The starting design is a nanobody (VHH) directed at the glutathione S-transferase TCHQD of Arabidopsis thaliana. It has no settled place on the target: its modelled position is too uncertain to define an interface. Nothing here was measured in an assay, and all structures and effects on binding are a model's predictions.

Target sequence: MQLYHHPYSIDSQRVRLALEEKGIDYTSYHVNPITGKHMDPSFFRMNPNAKLPVFRNGSHIILDTIEIIEYLERIAEVSSGIEDATFNREVVEWMRKIREWESKLFTLAHIPDNRRLYVSKFLRMVVIARMAESPDLASAYHRKLREAYDTEDKLKDPGALRRSKDHLLRLLDEVETKLEGTTYLAGNEFSMADVMLIPVLARLSLLDLEEEYISSRKNLAEYWALVRRRPSYKKVIGRYFNGWRKYATLVKTWMFVRVRSLLRKY

Starting nanobody: QVQLQESGGGLVQPGGSLRLSCAASGFTFSSYAMSWVRQAPGEGREWVSSISGSGGSTYYADSVKGRFTIARDNVKNTLYLLMDSLKSDDTAVYYCARDYRYSGSWDEYFDYWGQGTQVTVSS

Predicted structure:
Amino acid sequence: MQLYHHPYSIDSQRVRLALEEKGIDYTSYHVNPITGKHMDPSFFRMNPNAKLPVFRNGSHIILDTIEIIEYLERIAEVSSGIEDATFNREVVEWMRKIREWESKLFTLAHIPDNRRLYVSKFLRMVVIARMAESPDLASAYHRKLREAYDTEDKLKDPGALRRSKDHLLRLLDEVETKLEGTTYLAGNEFSMADVMLIPVLARLSLLDLEEEYISSRKNLAEYWALVRRRPSYKKVIGRYFNGWRKYATLVKTWMFVRVRSLLRKY
Amino acid sequence: QVQLQESGGGLVQPGGSLRLSCAASGFTFSSYAMSWVRQAPGEGREWVSSISGSGGSTYYADSVKGRFTIARDNVKNTLYLLMDSLKSDDTAVYYCARDYRYSGSWDEYFDYWGQGTQVTVSS
């Protein structure tokens, strides 16, 4: 089983948490979306939406995060003979509810304008270069270019940003209320609902927003402290949010983007 | 409120073709697997086919493999069942169901159903 992902991608973290919690072995391939590597023609043919993660098991390629998790549930069920998902409607409802929150717009809104513009311009130039290099894929690359402009337009719309924030606040209030009666999101046992939520909380931590969104909610704060002690969290998220790895990733990313821009080799 | 409405049923001769449609509203269509289930007169419900939320995975009962094709249009919020090489055994009421499980091939967590559309295959 192969996973193409980036350690700081929310959906990549969701799939990796699911794999680790189920004890499933996989081969990890890092693809940094800020460098535009996910737009390379060979990767784009496998993944025309240029989204991470990409899960591969032989000839099976699965691109949707929840479909990947359900595939992993099925594999675990077949090998163990235990049918966990049959009575777990609440887990599925939580997974869908959590996925509906737009994390990309929220994240970009918390990055300084000059960094957003530089990265956005670089990625647009990468897409234009790839369209010229691969005429057979030009229509799909053109869609990616339109998506980039649409995102930039949403960042100029205060209503879109406010709606994303209000949506997150409502979600976290629902989570806070639920955790009053249970240890984990969908009950007293860890589930795939927690796998969907934990990367959202980790993103808030990465953006230095814990006090505003997490610590202000007693039950959520206790939950956040609890889930960070899990081996899966330490391996998938905690390992990459600390010290040297975070710094090294930032330096490598900016050097790559800078050199490629200066050479005009996108 | 979740609504599912089937259409496209009718009378057809053996070896003929039909296309069933199911219009969905009241929920985020692309977030749910969808299934077709049929019920012949005097029989229990029989699962026919399922499709994942993205449309990337499709599943078929052995009785319809190679003859039926499930598809979805997530822009139009519509589920389809293309039925070819129809047999008299395919005579049933066909239901569109929202499949609670993302894969749709597992035993059934169908939480919402349409009204059904009659398919009759006779000479």

Residues are numbered sequentially along each chain, not by an antibody scheme, and every substitution is in the binder.

## Candidate 1: S54R and W106Y

With S54R in CDR2 and W106Y in CDR3, the candidate ranks as poorly as the starting design. One substitution adds a long, positive side chain and the other shrinks an aromatic ring, but neither design can be placed reliably, so there are no contacts to compare.

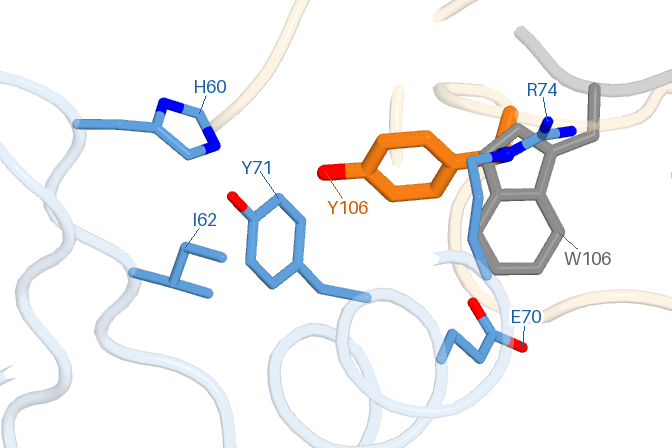
W106Y near target His60, Glu70, Tyr71 and Arg74, with the old binder laid onto the new pose, the old side chain in gray, the new one in orange and target residues in blue. Only one of the repeated predictions is pictured each time, with dashes for its possible hydrogen bonds; a bond that most other predictions lack is treated as absent in the text.

## Candidate 2: W106Y, D107K and E108P

Changing consecutive CDR3 residues through W106Y, D107K and E108P leaves the ranking just as low. The loop loses two acids and gains a positive charge and a rigid proline, yet its position on the target remains uncertain. The starting design stays.

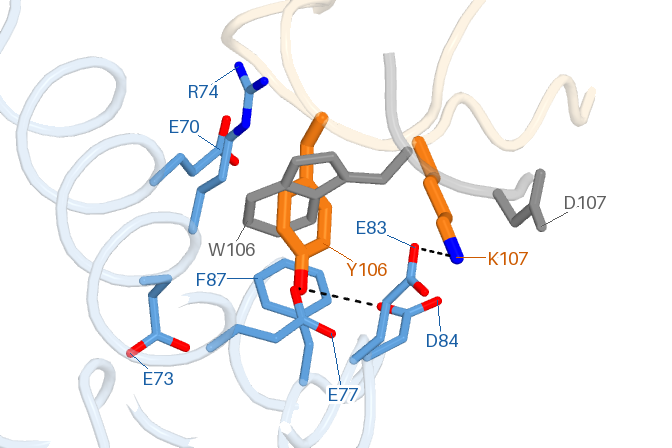
W106Y and D107K beside target Glu70, Arg74, Glu77, Glu83 and Phe87.

## Candidate 3: G53S and W106Y

Pairing G53S with W106Y makes no difference to the poor ranking. Serine gives CDR2 a hydroxyl and less backbone freedom than glycine, but no dependable interface emerges, and the pair is dropped.

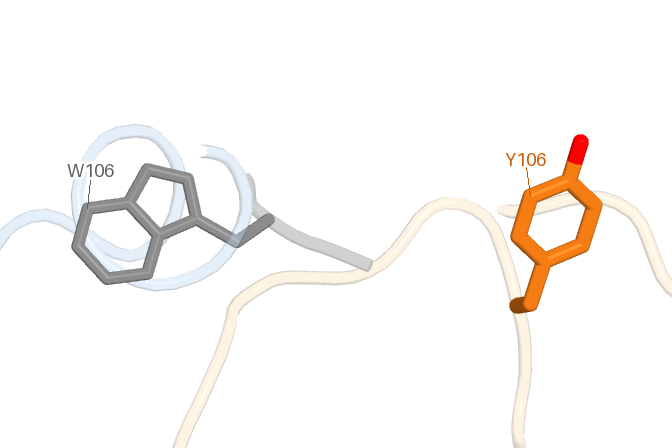
W106Y with the old binder laid onto the new pose and no target residue close enough to draw.

## Candidate 4: D99E and W106Y

The combination of D99E and W106Y ranks level with the starting design and is set aside. Glutamate keeps the negative charge at binder position 99 while extending its reach, and the binder still has no trustworthy placement.

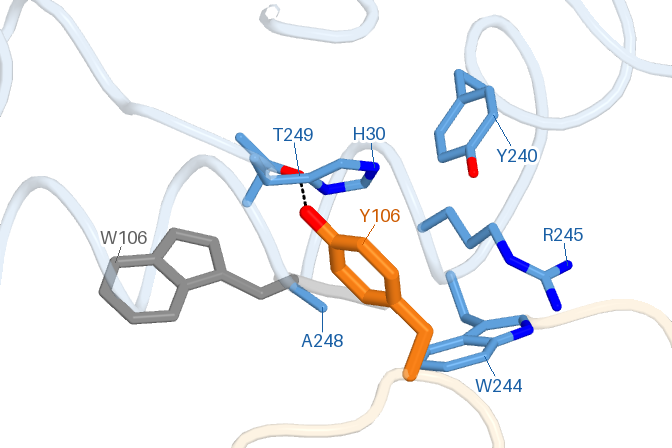
W106Y near target His30, Tyr240, Trp244 and Arg245, with the old binder overlaid on the new pose.

## Candidate 5: S103T and W106Y

S103T together with W106Y ranks no better or worse than the starting design, which is retained. Threonine adds a methyl group beside the hydroxyl in CDR3, but without a reliable complex its effect on contacts cannot be read.

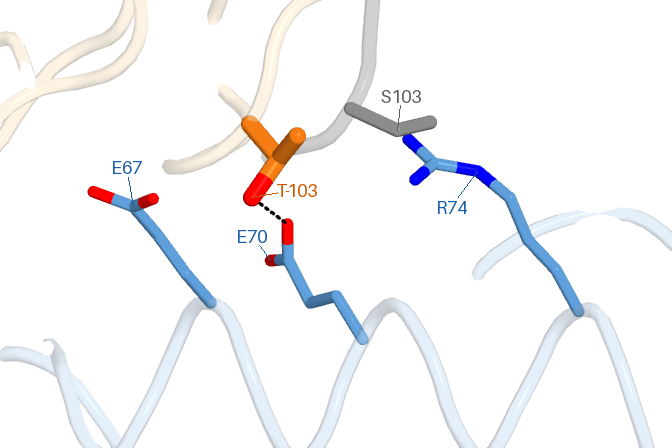
S103T beside target Glu67, Glu70 and Arg74.

## Candidate 6: Y100W and W106Y

With Y100W and W106Y, the nanobody is predicted to bind far better. It now takes a defined position, in which binder Trp100 lies against target Asn88, Arg89 and Val92 and forms a backbone hydrogen bond to target Arg96. Binder Tyr106 makes no consistent contact.

W106Y appeared in every earlier candidate without helping, which points to Trp100, although it is not tested alone. Its indole is broader than a tyrosine ring and plausibly covers the valine and the aliphatic part of the arginine more fully. Both substitutions enter the best design so far.

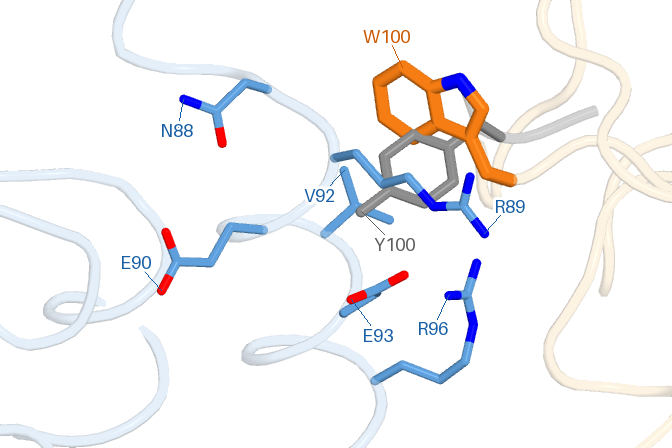
Y100W among target Asn88, Arg89, Val92 and Arg96.

## Candidate 7: G53S, G104S, S105Y and Y106W

This candidate combines G53S, G104S, S105Y and the reversal Y106W, and it ranks better. Where glycine had no lasting contact, binder Ser53 hydrogen bonds to target Glu67 through backbone and side chain, a good match for a carboxylate. Binder Tyr105 rests against target Arg74, which the serine only grazed.

Binder Ser104 loses the backbone hydrogen bond that glycine made to Arg74, and position 106 stays disengaged. Binder Tyr102 trades a hydrogen bond to target Asp64 for packing against Val92 and Arg96, while binder Arg101 gives up its salt bridge to target Glu70 and its contact with Phe87. The gains apparently outweigh the losses, though no single substitution can be credited. All four carry forward.

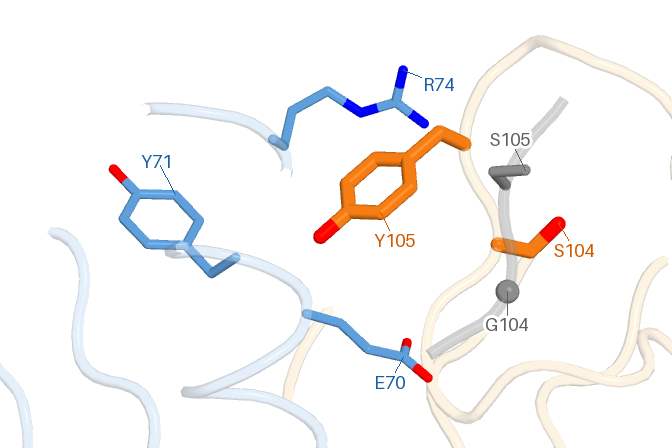
S105Y and G104S beside target Glu70, Tyr71 and Arg74.

## Candidate 8: S35N, S104G, D107K, E108P and Y112S

Predicted binding improves with S35N, S104G, D107K, E108P and Y112S. Binder Asp107 only brushed target Arg74, whereas Lys107 forms salt bridges with target Glu77 and Glu83, so a positive charge seems to suit this acidic patch. Binder Gly104 lightly touches target Glu70, and positions 35, 108 and 112 have no regular contact before or after.

Nearby, binder Tyr105 gains a hydrogen bond to target Arg74, and binder Trp106 settles against Glu70 and Arg74. D107K and E108P did not help in candidate 2, so any benefit from them may require an already positioned loop. The whole set is kept.

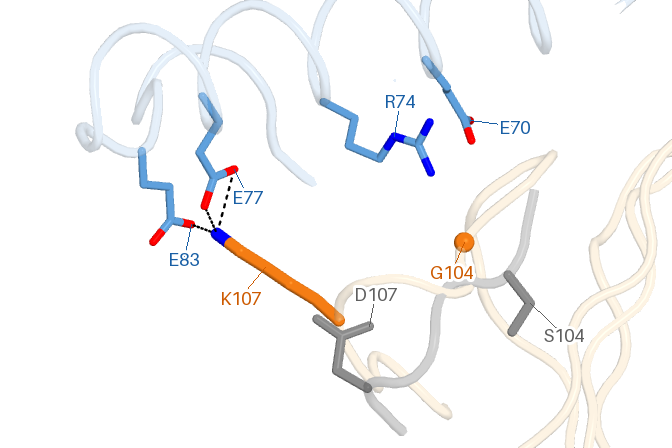
D107K and S104G with target Glu70, Arg74, Glu77 and Glu83.

## Candidate 9: S54R, Y102E and D111Q

Introducing S54R, Y102E and D111Q gives a candidate that ranks far worse and can no longer be placed reliably. All three replaced residues were engaged. Binder Ser54 hydrogen bonded to target Glu67, and binder Asp111 formed a salt bridge with target Arg89. Binder Tyr102 lay against target Ile66, Val92 and Arg96, with a backbone hydrogen bond to Glu70.

A carboxylate is probably a poor replacement for a ring on that partly hydrophobic surface, but any of these losses could contribute. None of the substitutions is kept.

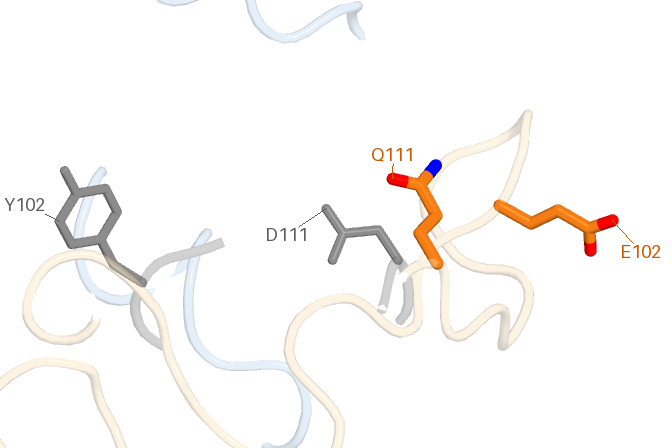
Y102E and D111Q with the old binder laid onto the new pose and no target residue within drawing distance.

## Candidate 10: S50T and G104S

With S50T and G104S, the design probably ranks worse, so the best design so far stands. Binder position 50 stays out of contact, and Ser104 loses glycine's faint touch on target Glu70. Binder Tyr105 gains packing against target Glu70 and Tyr71 and now bonds to Arg74 through its backbone instead. Binder Ser52 and Arg101 stop packing against target Glu67 and Glu70, respectively. These mixed shifts offer no clear explanation, especially as G104S was part of the improvement in candidate 7.

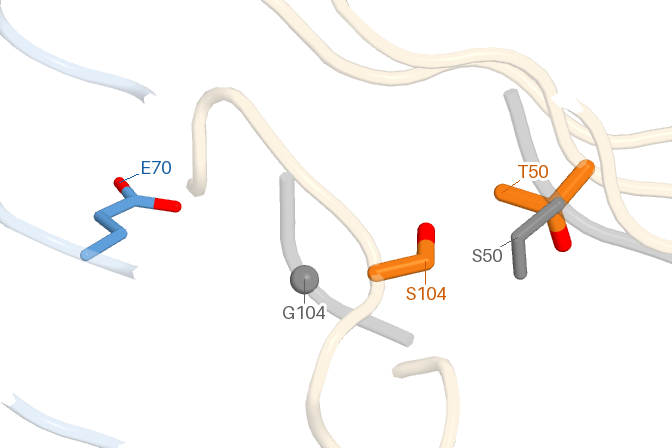
G104S and S50T with target Glu70.

## Candidate 11: Y32E, Y102R and W106E

The candidate carrying Y32E, Y102R and W106E is predicted to bind far worse, and its placement becomes uncertain. Previously, binder Tyr32 leaned on target Arg96, binder Tyr102 on target Ile66, Val92 and Arg96, and binder Trp106 on target Glu70 and Arg74.

Charged replacements might look attractive on such a charged surface. However, arginine and glutamate also offer aliphatic stretches for rings to cover, and removing three aromatics together likely sacrifices too much of that packing. The set is discarded.

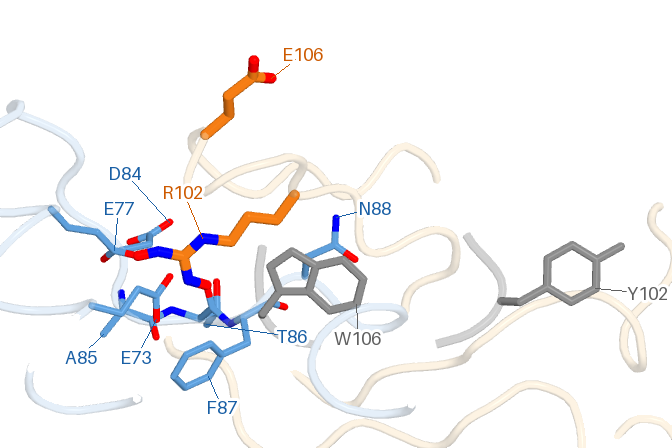
Y102R and W106E near target Glu73, Glu77, Phe87 and Asn88, with the old binder overlaid on the new pose.

## Candidate 12: S53T, S57T, G104S and Y109E

Together, S53T, S57T, G104S and Y109E rank better than the best design so far, candidate 8. Binder Thr53 preserves serine's hydrogen bonds to target Glu67, and Thr57 just reaches target His60. Binder Ser104 loses the light contact with target Glu70, and Glu109 lacks tyrosine's hydrogen bond to target Glu83.

Binder Tyr105 exchanges a hydrogen bond to target Arg74 for one to His60 and adds packing against Glu70 and Tyr71. Binder Ser52 and Arg101 lose the same packing as in candidate 10. The His60 contacts distinguish this result from that one and may contribute to the gain. All four substitutions are adopted.

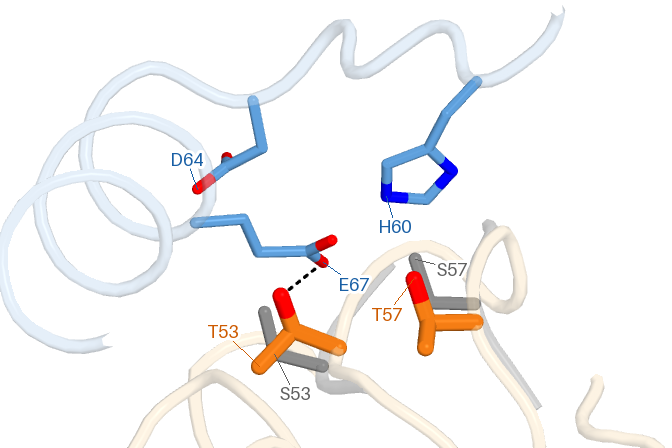
S53T and S57T beside target His60, Asp64 and Glu67.

## Candidate 13: T57D and E109A

The ranking worsens with T57D and E109A. Binder Asp57 gains a hydrogen bond to target His60 but brings a negative charge close to target Glu67. Hydrogen bonds from binder Ser52 to Glu67 and from binder Tyr105 to His60 disappear. Since position 109 has no stable contact in either design, repulsion at position 57 is the likelier cause. Neither substitution is retained.

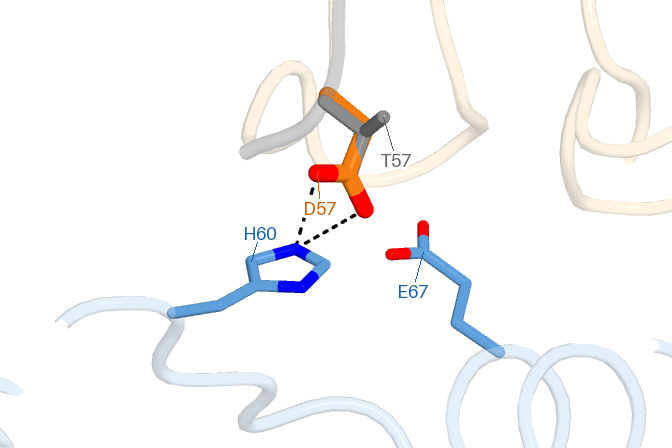
T57D beside target His60 and Glu67.

## Candidate 14: T53S and S54T

Swapping neighbouring residues through T53S and S54T yields a design predicted to bind better. Both binder positions keep their backbone and side-chain hydrogen bonds to target Glu67, and Thr54 also fits against target Asp64 and Glu67. Its methyl group may add contact without costing a hydroxyl. Elsewhere, binder Glu109 takes over from Asp111 in the salt bridge to target Arg89. This becomes the best design so far.

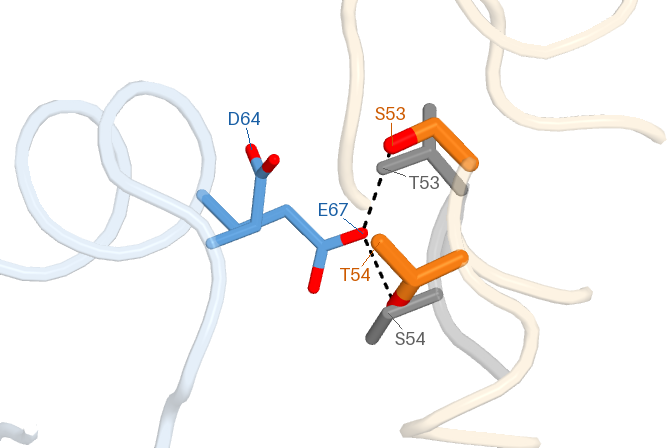
S54T and T53S beside target Asp64 and Glu67.

## Candidate 15: T28K, T54S and S104N

With T28K, T54S and S104N, the candidate ranks about the same and is not adopted. Binder Lys28 only skims target Glu100, as threonine did, and position 104 remains out of contact. Binder Ser54 keeps the hydrogen bonds to target Glu67 but loses threonine's packing.

Among other shifts, binder Glu109 loses its salt bridge to target Arg89 while binder Asp111 comes to rest against that arginine. The level result suggests that the methyl group at position 54 is dispensable in this combination.

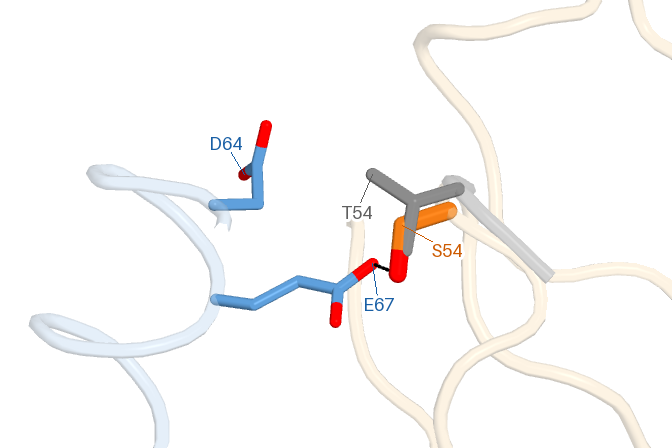
T54S beside target Asp64 and Glu67.

## Candidate 16: Y32A

On its own, Y32A in CDR1 ranks worse. Binder Tyr32 both hydrogen bonded to and lay against target Arg96, which alanine hardly reaches. Binder Tyr102 also loses its packing on that arginine, and a new hydrogen bond to it from binder Ser31 evidently does not compensate. This single substitution isolates the value of Tyr32, which may hold Arg96 in place for neighbouring contacts. The tyrosine stays.

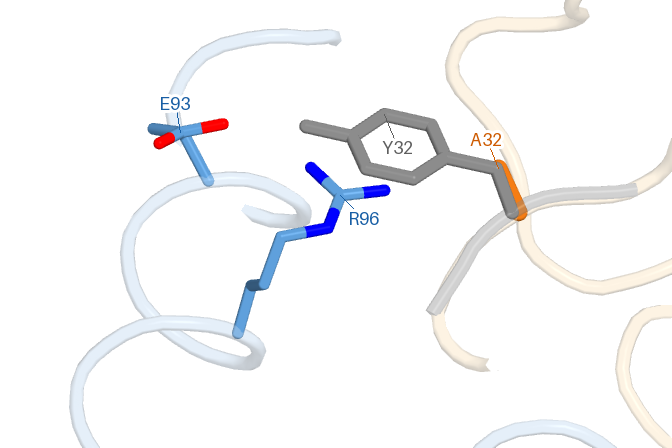
Y32A beside target Glu93 and Arg96.

## Candidate 17: S50Y and T54S

S50Y combined with T54S is predicted to bind far worse. Binder Tyr50 makes no steady contact itself, but the bonding around target Glu67 changes: binder Ser53 loses its hydrogen bonds and Ser54 keeps only the side-chain one, although Thr57 gains one. Binder Tyr32 also loses its hydrogen bond to target Arg96, and binder Arg98 approaches the like-charged target Arg89.

Because T54S was tolerated in candidate 15, the bulky ring at position 50 is the main suspect, perhaps by displacing CDR2. The pair is rejected.

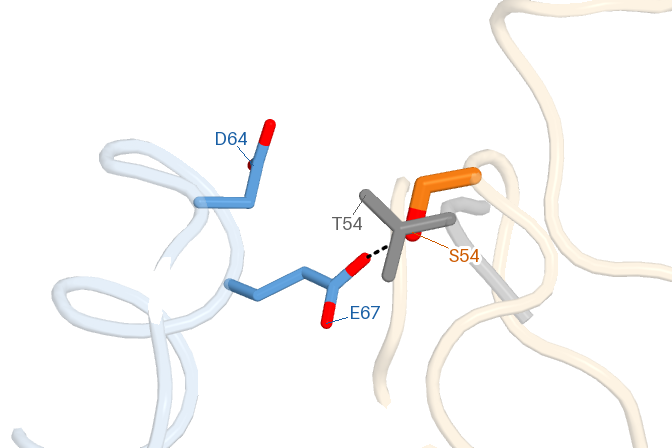
T54S with target Asp64 and Glu67.

## Candidate 18: W106N

The single substitution W106N ranks worse. In the best design so far, binder Trp106 spreads across target Glu70, Glu73, Arg74 and Phe87 and hydrogen bonds to Glu77. Asparagine maintains none of this, presumably because it is too small to span the patch.

Binder Ser103 also loses packing and a hydrogen bond with target Glu70, and new contacts from binder Tyr102 and Tyr105 do not make up the difference. Trp106, disengaged in candidate 7, now matters and is retained.

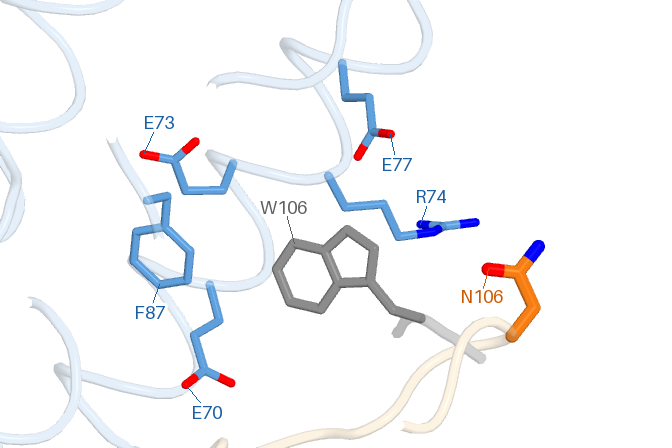
W106N among target Glu70, Glu73, Arg74, Glu77 and Phe87.

## Candidate 19: T54S, T57I and S104N

Combining T54S, T57I and S104N leaves the candidate ranking slightly worse. Binder Ser54 retains its hydrogen bonds to target Glu67 but loses the packing against Asp64 and Glu67. Binder position 57 shifts its glancing contact from target His60 to Glu67, and Asn104 stays uninvolved. T54S and S104N also occurred in the neutral candidate 15, so a nonpolar isoleucine near the carboxylate may account for the small decline. The set is not kept.

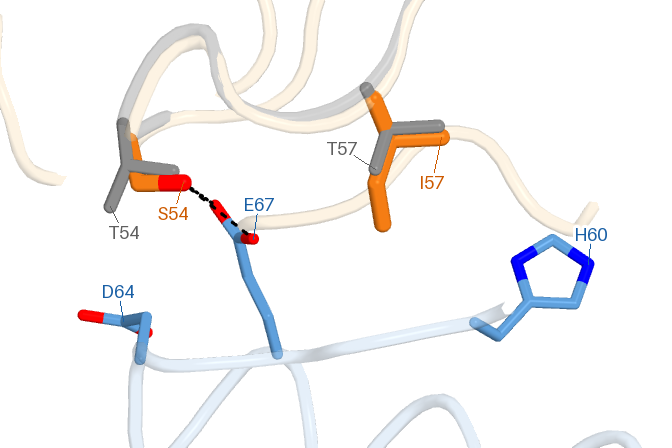
T54S and T57I beside target His60, Asp64 and Glu67.

## The final design and what the target wants

The best design overall is candidate 14, which ranks far better than the start and has a confidently predicted interface. Its net substitutions are S35N, G53S, S54T, S57T, Y100W, G104S, S105Y, D107K, E108P, Y109E and Y112S.

Final nanobody: QVQLQESGGGLVQPGGSLRLSCAASGFTFSSYAMNWVRQAPGEGREWVSSISSTGGTTYYADSVKGRFTIARDNVKNTLYLLMDSLKSDDTAVYYCARDWRYSSYWKPEFDSWGQGTQVTVSS

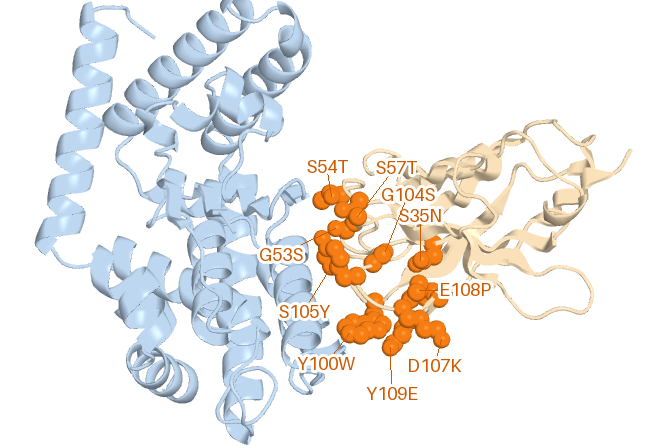
The whole final complex, with the target in pale blue, the binder in pale orange and side chains that differ from the start as orange spheres.

On this charged, largely helical face of TCHQD, the predictions favor large aromatic side chains. Binder Trp100 covers target Asn88, Arg89 and Val92, binder Tyr102 covers target Ile66, Val92 and Arg96, and binder Tyr32 joins Ser31 at Arg96. Binder Tyr105 and Trp106 occupy the surface around target Glu70 and Arg74. Single substitutions support Tyr32 and Trp106 directly, while the case for the others rests on combinations.

The predictions also favor small hydroxyl-bearing residues facing the target's acids: binder Ser52, Ser53 and Thr54 around Glu67, and binder Ser103 at Glu70. Either serine or threonine can supply the hydrogen bonds at positions 53 and 54. An acid at binder position 109 or 111 can pair with target Arg89.

The modelled results argue against shrinking Tyr32 or Trp106 and against replacing interface aromatics with charged residues. Less directly, they advise avoiding an acid at binder position 57, close to target Glu67, and bulky side chains at positions 50 and 54, where they may disturb the hydrogen bonds that CDR2 makes to that glutamate.